# Substitutions in a minibinder against a DUF1905 domain-containing protein

The site on this DUF1905 domain-containing protein posed a mixed chemical problem. Its aromatic side chains offered nonpolar surface, but they lay among charged residues and loops with exposed backbone groups. A binder covering such a site has to bury the rings without leaving polar atoms short of partners.

Target sequence: MAGTRYEFAAELWRWAARTEQWVFLRLPDDVSAEIADVPRPRAGFGAVKVAATIGGSRWRTSIFPERTGGPYVLPVKKAVRISEGLEVGDVARVGIETLDDAG

Starting sequence of the 69-residue minibinder: SEDEAIAAYLASLNEEKRFKAGMEEMTKLGSKDPSKKKEFEAFLRKYIEFFGEGMIQELLDLYDDFFLQ

Predicted complex (target, then binder):
Amino acid sequence: MAGTRYEFAAELWRWAARTEQWVFLRLPDDVSAEIADVPRPRAGFGAVKVAATIGGSRWRTSIFPERTGGPYVLPVKKAVRISEGLEVGDVARVGIETLDDAG
Amino acid sequence: SEDEAIAAYLASLNEEKRFKAGMEEMTKLGSKDPSKKKEFEAFLRKYIEFFGEGMIQELLDLYDDFFLQ
Repeated sequence: MAGTRYEFAAELWRWAARTEQWVFLRLPDDVSAEIADVPRPRAGFGAVKVAATIGGSRWRTSIFPERTGGPYVLPVKKAVRISEGLEVGDVARVGIETLDDAG
Repeated sequence: SEDEAIAAYLASLNEEKRFKAGMEEMTKLGSKDPSKKKEFEAFLRKYIEFFGEGMIQELLDLYDDFFLQ
């Protein structure tokens, strides 16, 4: 079965005050729960490979639990932020498609 | 020794805190210089019994996203 696609809005935030280049957005709790419910072989802390879309930017990356049992976070690299004119505090419309090998 | 102190510290952490400790080490070594990624990987592999191969790969992917594009 192909990976599932989700769309949502989320605010960009900085992981730590001193690490200004580390920018993430948090997936909504309901989206996170749906992704977490899909059985996958566990590797590491539980990253899930995804194809991400914001505006005209599309890239492959991983989402991770922000904490055990918590929502996933998506890293938003500098090249995407520059391309889309986004900065910390902005809200982005995000598309996520999980990349399971079955798809 | 410093190695023993680091191992004892990592042994005291749960999986979530080990992942976050790896992210903090990444902050110290993050750069576009490829030799810094190799130093980061060497650190993780030195303590592989605490991080594990899967978490090492997750941390290396995150390094690429933030420092190497």

All structures and binding changes described here were predicted by computation, and none was measured. The binder met the target mainly through helices 2 and 4. Each mutant carried one substitution and was compared with the template, meaning the best design up to that point.

## L62M

Binder Leu62, in helix 4, rested against target Phe64 and Pro75. With methionine there, the mutant ranked about level with the template, which was kept. Met62 retained Phe64 and exchanged Pro75 for target Trp22, while binder Phe66 lost touch with target Gln21. A flexible nonpolar side chain of similar size apparently served equally well.

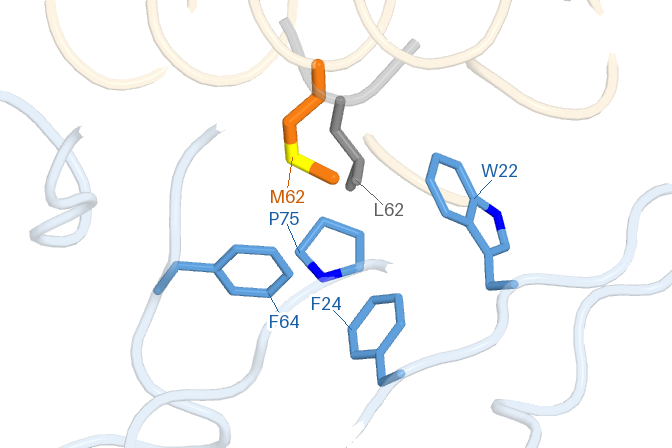
L62M, with the old side chain in gray, the new one in orange and target Trp22, Phe24, Phe64 and Pro75 in blue. Here and below, any dashes link polar atoms that lie close in one sampled model; the description keeps to bonds found in a majority of the models.

## E15D

In helix 2, binder Glu15 formed a salt bridge with target Arg42 and leaned on target Phe45. Shortening it to aspartate gave a poorer predicted binder. The mutant could not be placed reliably on the target, so its contacts were unknown. Because aspartate preserves the charge, the loss of reach was a plausible cause.

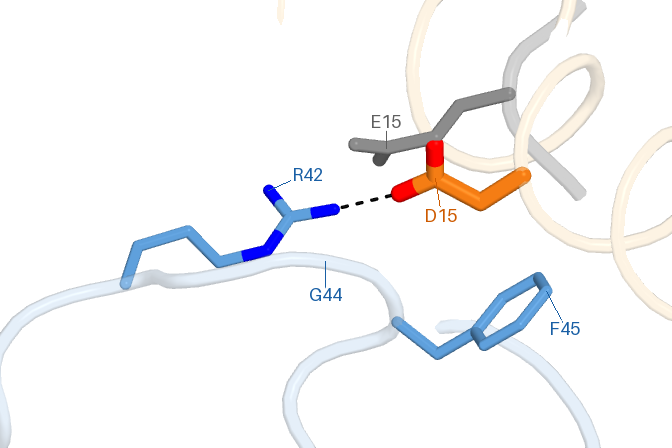
E15D beside target Arg42, Gly44 and Phe45.

## E15Q

Glutamine kept the length of binder Glu15 but removed the charge that paired with target Arg42. Computed binding was essentially unchanged, and glutamate stayed. Gln15 made no salt bridge and only grazed target Phe45, while binder Asp65 gained packing against target Thr61. Together with the aspartate result, this suggested that length mattered more than charge here.

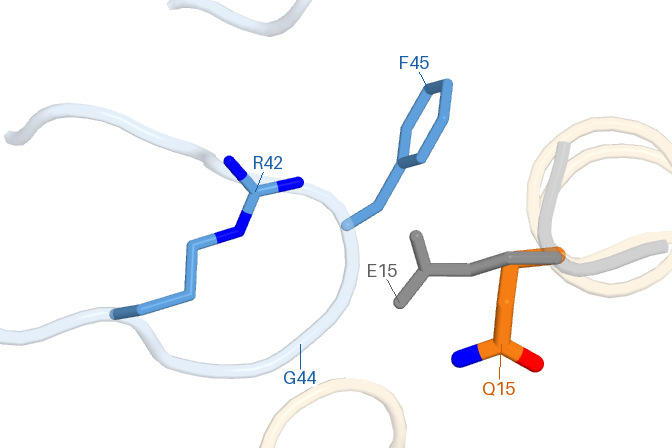
E15Q with target Arg42, Gly44 and Phe45.

## Q69Y

The binder's terminal residue, Gln69, lay in a loop and brushed target Lys77 and Ala79. A tyrosine mutant scored about the same as the template and was not adopted. Tyr69 made only glancing contact with Lys77, and a salt bridge appeared between binder Glu24 and target Arg18. The position was probably too peripheral for the ring to bury much surface.

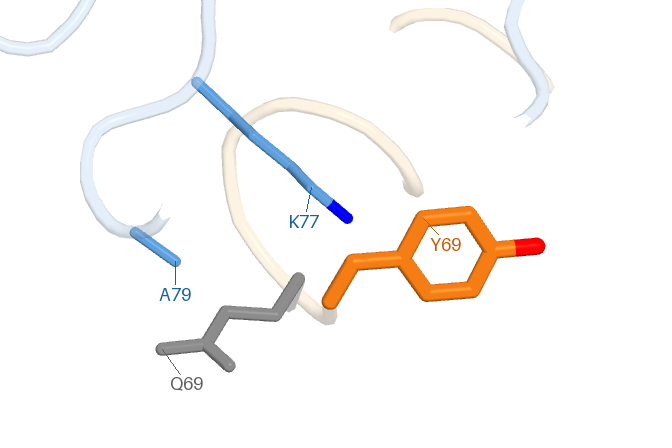
Q69Y near target Lys77 and Ala79.

## L62V

Valine put a shorter, β-branched side chain where binder Leu62 met target Phe64 and Pro75. This mutant ranked lower. Val62 reached only Phe64. Methionine had also given up Pro75 but had found another partner, so valine was likely too small to make up the difference.

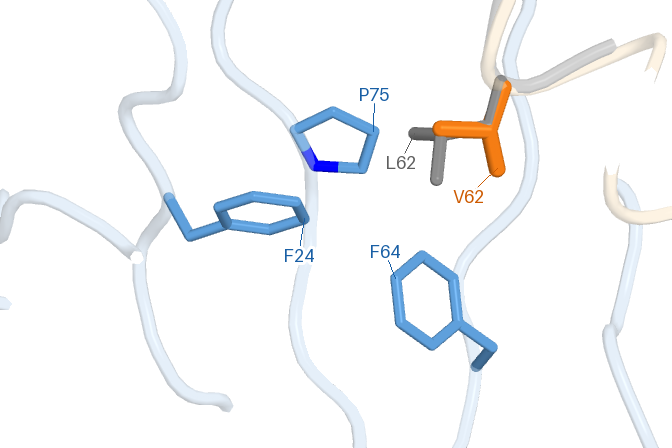
L62V facing target Phe24, Phe64 and Pro75.

## E16I

Binder Glu16, in helix 2, lay against target Phe45 and Arg67 and hydrogen-bonded to both the backbone and side chain of target Thr68. When it became isoleucine, computed binding went down sharply. No dependable model of the complex emerged. Isoleucine's side chain cannot form hydrogen bonds, so the binder had probably lost an anchor to this loop.

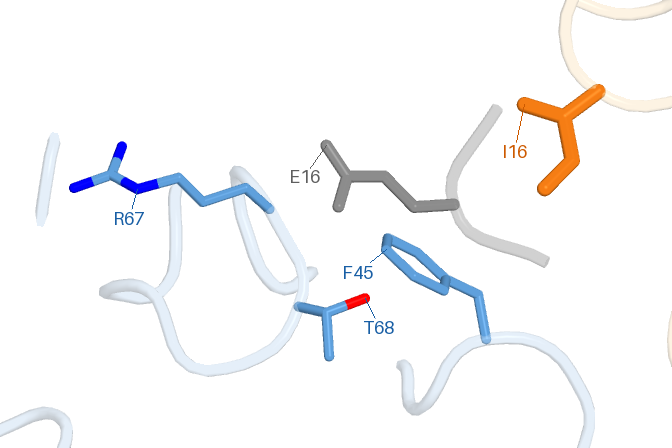
E16I laid onto the template's pose, with target Phe45, Arg67 and Thr68.

## F66Y

Binder Phe66, in helix 4, sat among target Gln21, Trp22, Phe24 and Pro75. Tyrosine added a hydroxyl to its ring. The mutant scored far above the template and took its place.

Tyr66 hydrogen-bonded to the backbone of target Gln21 and Val23 and nestled against Gln21, Trp22, Pro75, Val76 and Lys77. Elsewhere, binder Glu24 met target Trp15, the backbone of binder Gln69 bonded to target Lys77, and binder Asp65 traded its hydrogen bond to target Thr61 for packing. The likely advantage was that tyrosine satisfied backbone polar groups while still filling a largely nonpolar site with an aromatic ring.

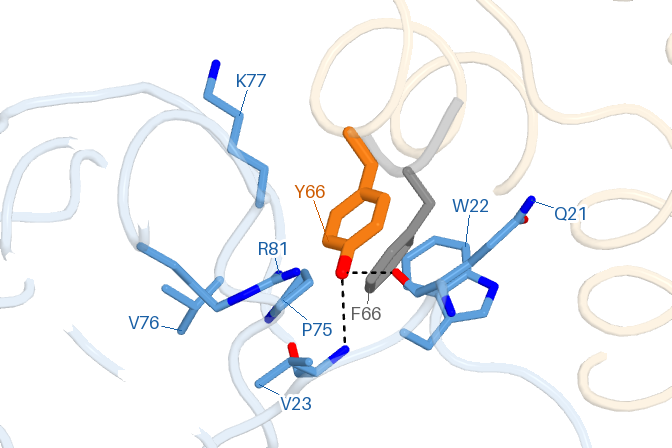
F66Y among target Gln21, Trp22, Val23, Pro75, Val76 and Lys77.

## E15N

On the template now carrying Tyr66, asparagine replaced binder Glu15, the partner of target Arg42 and Phe45. The mutant ranked far lower. Asn15 still touched Phe45 but lacked the salt bridge. Although helix 4 gained some packing, binder Lys20, Met23 and Glu24 lost their contacts with target Glu66, Phe64 and Trp15, respectively. Since glutamine had been tolerated in the earlier template, the shorter side chain may have unsettled helix 2.

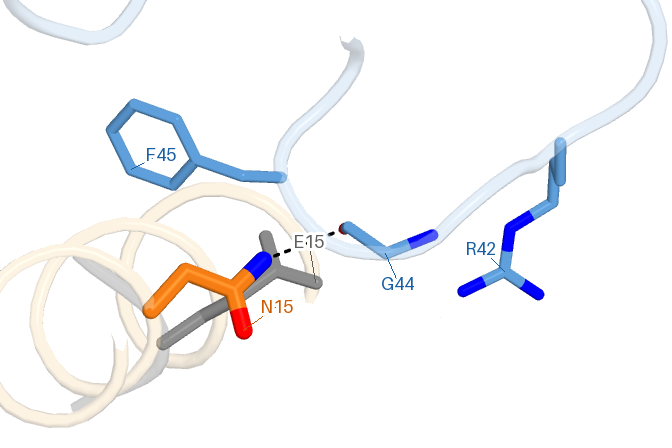
E15N next to target Arg42, Gly44 and Phe45.

## M55E

Binder Met55, in helix 4, only skimmed target Gly44 and Phe45. Its replacement by glutamate underperformed in silico. Glu55 actually packed more closely against both residues, and binder Lys20 and Leu59 gained contacts too. However, binder Glu16 lost its hold on target Phe45 and its hydrogen bonds to Thr68. The added packing seemed a poor exchange for that anchor.

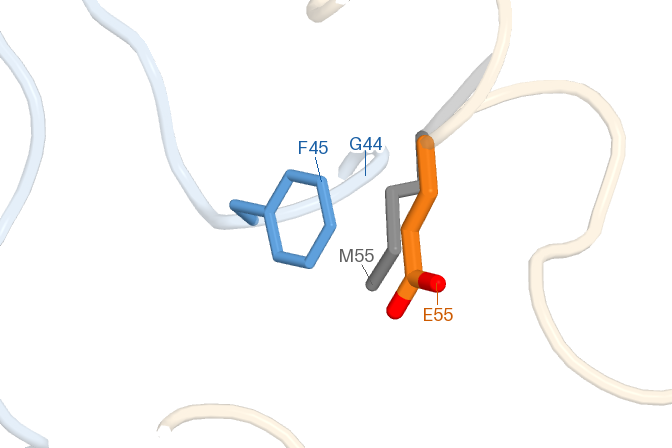
M55E alongside target Gly44 and Phe45.

## Y66V

Valine removed the ring and hydroxyl with which binder Tyr66 engaged target Gln21 to Val23 and Pro75 to Lys77. Computed binding went down. Val66 touched only Trp22, and binder Leu62, Phe67 and Gln69 lost contacts as well, though Lys20 gained one with target Trp15. A small aliphatic side chain presumably could neither span this site nor satisfy its backbone groups.

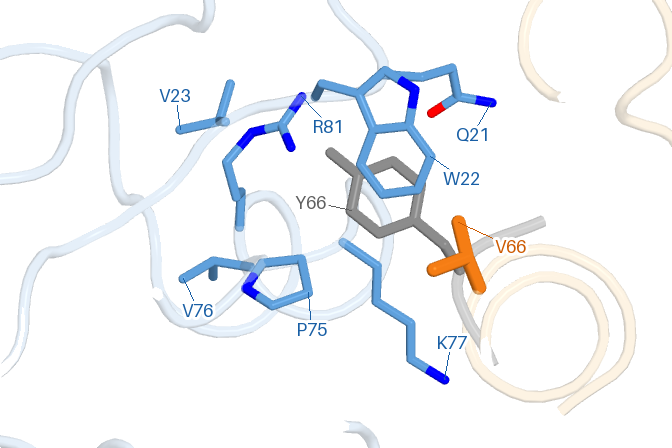
Y66V with target Gln21, Trp22, Val23, Pro75, Val76 and Lys77.

## E16V

Binder Glu16, which contacted target Phe45 and Arg67 and hydrogen-bonded to Thr68, was changed to valine. The result was a much poorer predicted binder, and its position on the target was uncertain. Valine and isoleucine are both nonpolar and β-branched, so the loss of hydrogen bonding, perhaps compounded by a less comfortable fit in the helix, could account for both outcomes.

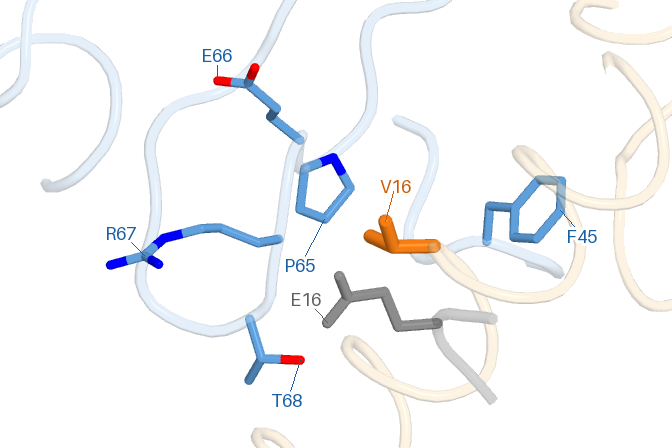
E16V near target Phe45, Pro65, Glu66, Arg67 and Thr68.

## E15F

Phenylalanine placed an aromatic ring where binder Glu15 met target Arg42 and Phe45. This mutant scored far below the template. Phe15 did lie against Phe45, as did binder Met55 and Leu59, but the salt bridge was gone. Binder Glu16, Lys20 and Met23 also lost contacts with target Phe45, Glu66 and Phe64, respectively. The bulky ring may have made its own contact at the expense of the rest of helix 2.

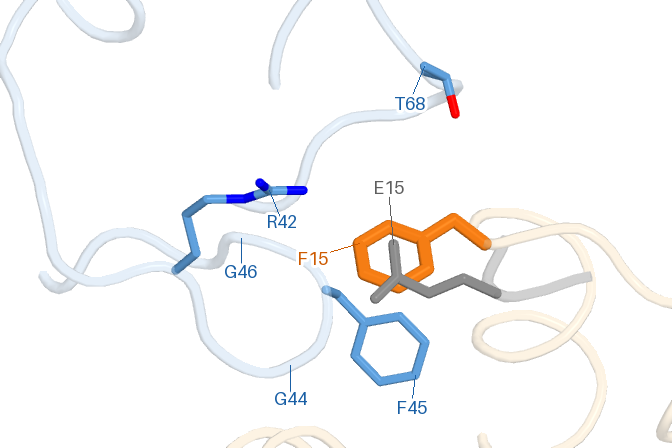
E15F with target Arg42, Gly44, Phe45, Gly46 and Thr68.

## T27D

Binder Thr27, in helix 2, touched target Thr19 and Trp22 and hydrogen-bonded to the latter. The aspartate mutant outperformed the template in silico, and Asp27 was carried forward with Tyr66.

Asp27 fitted against target Thr19, Gln21 and Trp22, hydrogen-bonded to the backbone of Glu20 and Gln21, and bonded to Gln21 through its own backbone. New hydrogen bonds also linked binder Gly30 to target Gln21 and binder Tyr66 to target Arg81, while binder Leu62 swapped target Trp22 for Ser62. A carboxylate suits the backbone NH groups of a loop, which offered one possible explanation, although removing threonine could itself have helped.

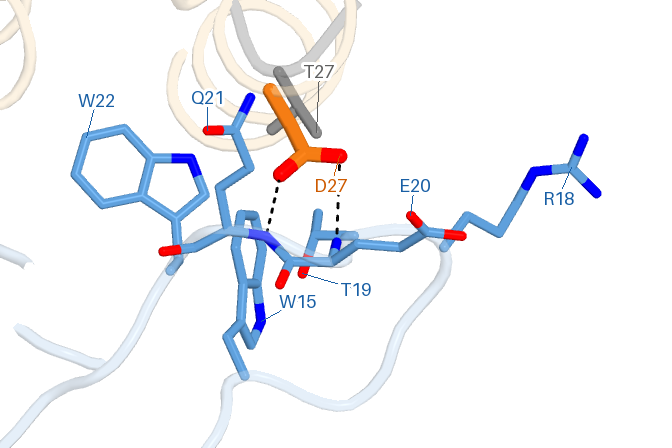
T27D beside target Trp15 and the stretch from Arg18 to Trp22.

## D27A

Alanine removed the carboxylate through which binder Asp27 held the backbone of target Glu20 and Gln21. The ranking hardly moved, and aspartate remained in the template. Ala27 kept only the bond from its own backbone to Gln21, and the recent contact changes at binder Gly30, Leu62 and Tyr66 were reversed. The carboxylate's bonds thus appeared dispensable. Perhaps alanine compensated by favoring the helix and by having no charge to strip of water.

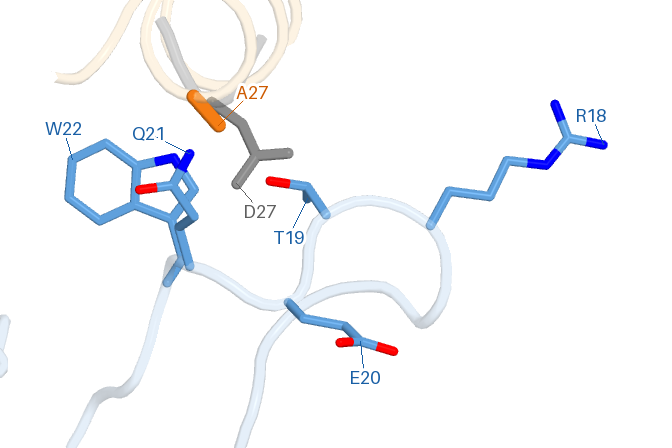
D27A with target Arg18, Thr19, Glu20, Gln21 and Trp22.

## L62D

Binder Leu62, now resting on target Ser62 and Phe64, was replaced by aspartate. The mutant ranked far lower, and the modelling yielded no trustworthy arrangement of the two proteins. Pressing a short, charged side chain against an aromatic surface was probably costly, consistent with the preference for leucine or methionine over valine.

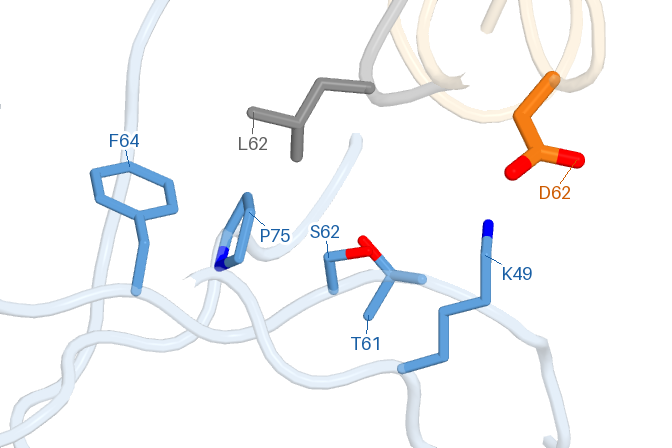
L62D laid onto the template's pose, with target Lys49, Thr61, Ser62, Phe64 and Pro75.

## D27N

Asparagine kept the shape but not the charge of binder Asp27, which engaged the target loop from Thr19 to Trp22. The mutant scored below the template. Asn27 still touched Thr19 and Trp22 and hydrogen-bonded to Gln21, but no longer bonded to the loop's backbone. Binder Gly30 and Leu62 lost contacts too. The amide may have been a poorer match for backbone NH groups, but alanine had shed the same bonds without penalty, so the contacts did not fully explain the result.

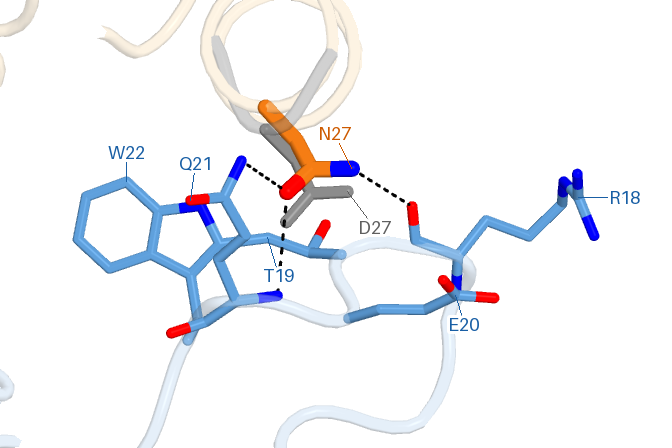
D27N next to target Arg18, Thr19, Glu20, Gln21 and Trp22.

## The resulting design

The best design overall carried F66Y and T27D. It ranked far higher than the starting design, and its interface was predicted with confidence.

Final sequence: SEDEAIAAYLASLNEEKRFKAGMEEMDKLGSKDPSKKKEFEAFLRKYIEFFGEGMIQELLDLYDDYFLQ

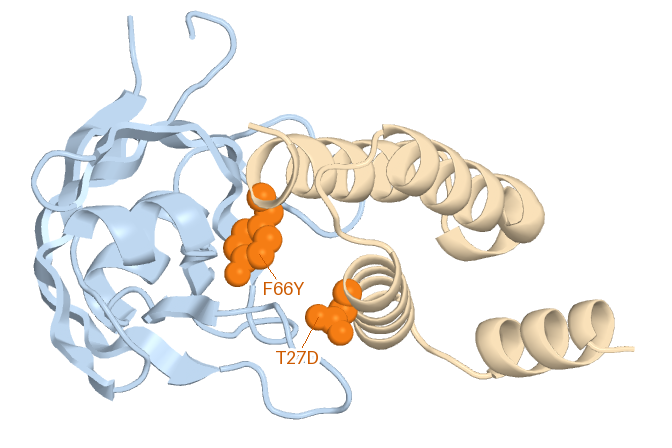
The whole final complex, with the target in pale blue, the binder in pale orange and the substituted side chains, Tyr66 and Asp27, as orange spheres.

## What the predictions favored

On binder helix 4, the predictions most clearly favored tyrosine at position 66, with its ring against target Trp22 and Pro75 and its hydroxyl within reach of the target backbone. Position 62 called for a sizeable nonpolar side chain, leucine or methionine, over target Phe64. Binder Glu58 bonded to the backbone of target Phe45 to Ala47, and binder Asp61 paired with target Lys49, but neither was varied.

On helix 2, the predictions favored glutamate at position 16, facing target Thr68, and a long polar residue at position 15, where glutamine matched glutamate in the starting design. Aspartate and alanine did about equally well at position 27, with threonine and asparagine ranking below aspartate. Binder Phe19, Met23 and Met26 covered the target's aromatic residues, although their importance went untested.

The choices to avoid were short or aromatic residues at binder position 15, β-branched nonpolar ones at 16, glutamate at 55, valine or aspartate at 62, and valine at 66. Extra contacts alone did not guarantee better computed binding. The favored pattern was nonpolar cover for the target's rings, combined with polar groups that could reach the neighboring backbone without dislodging existing anchors.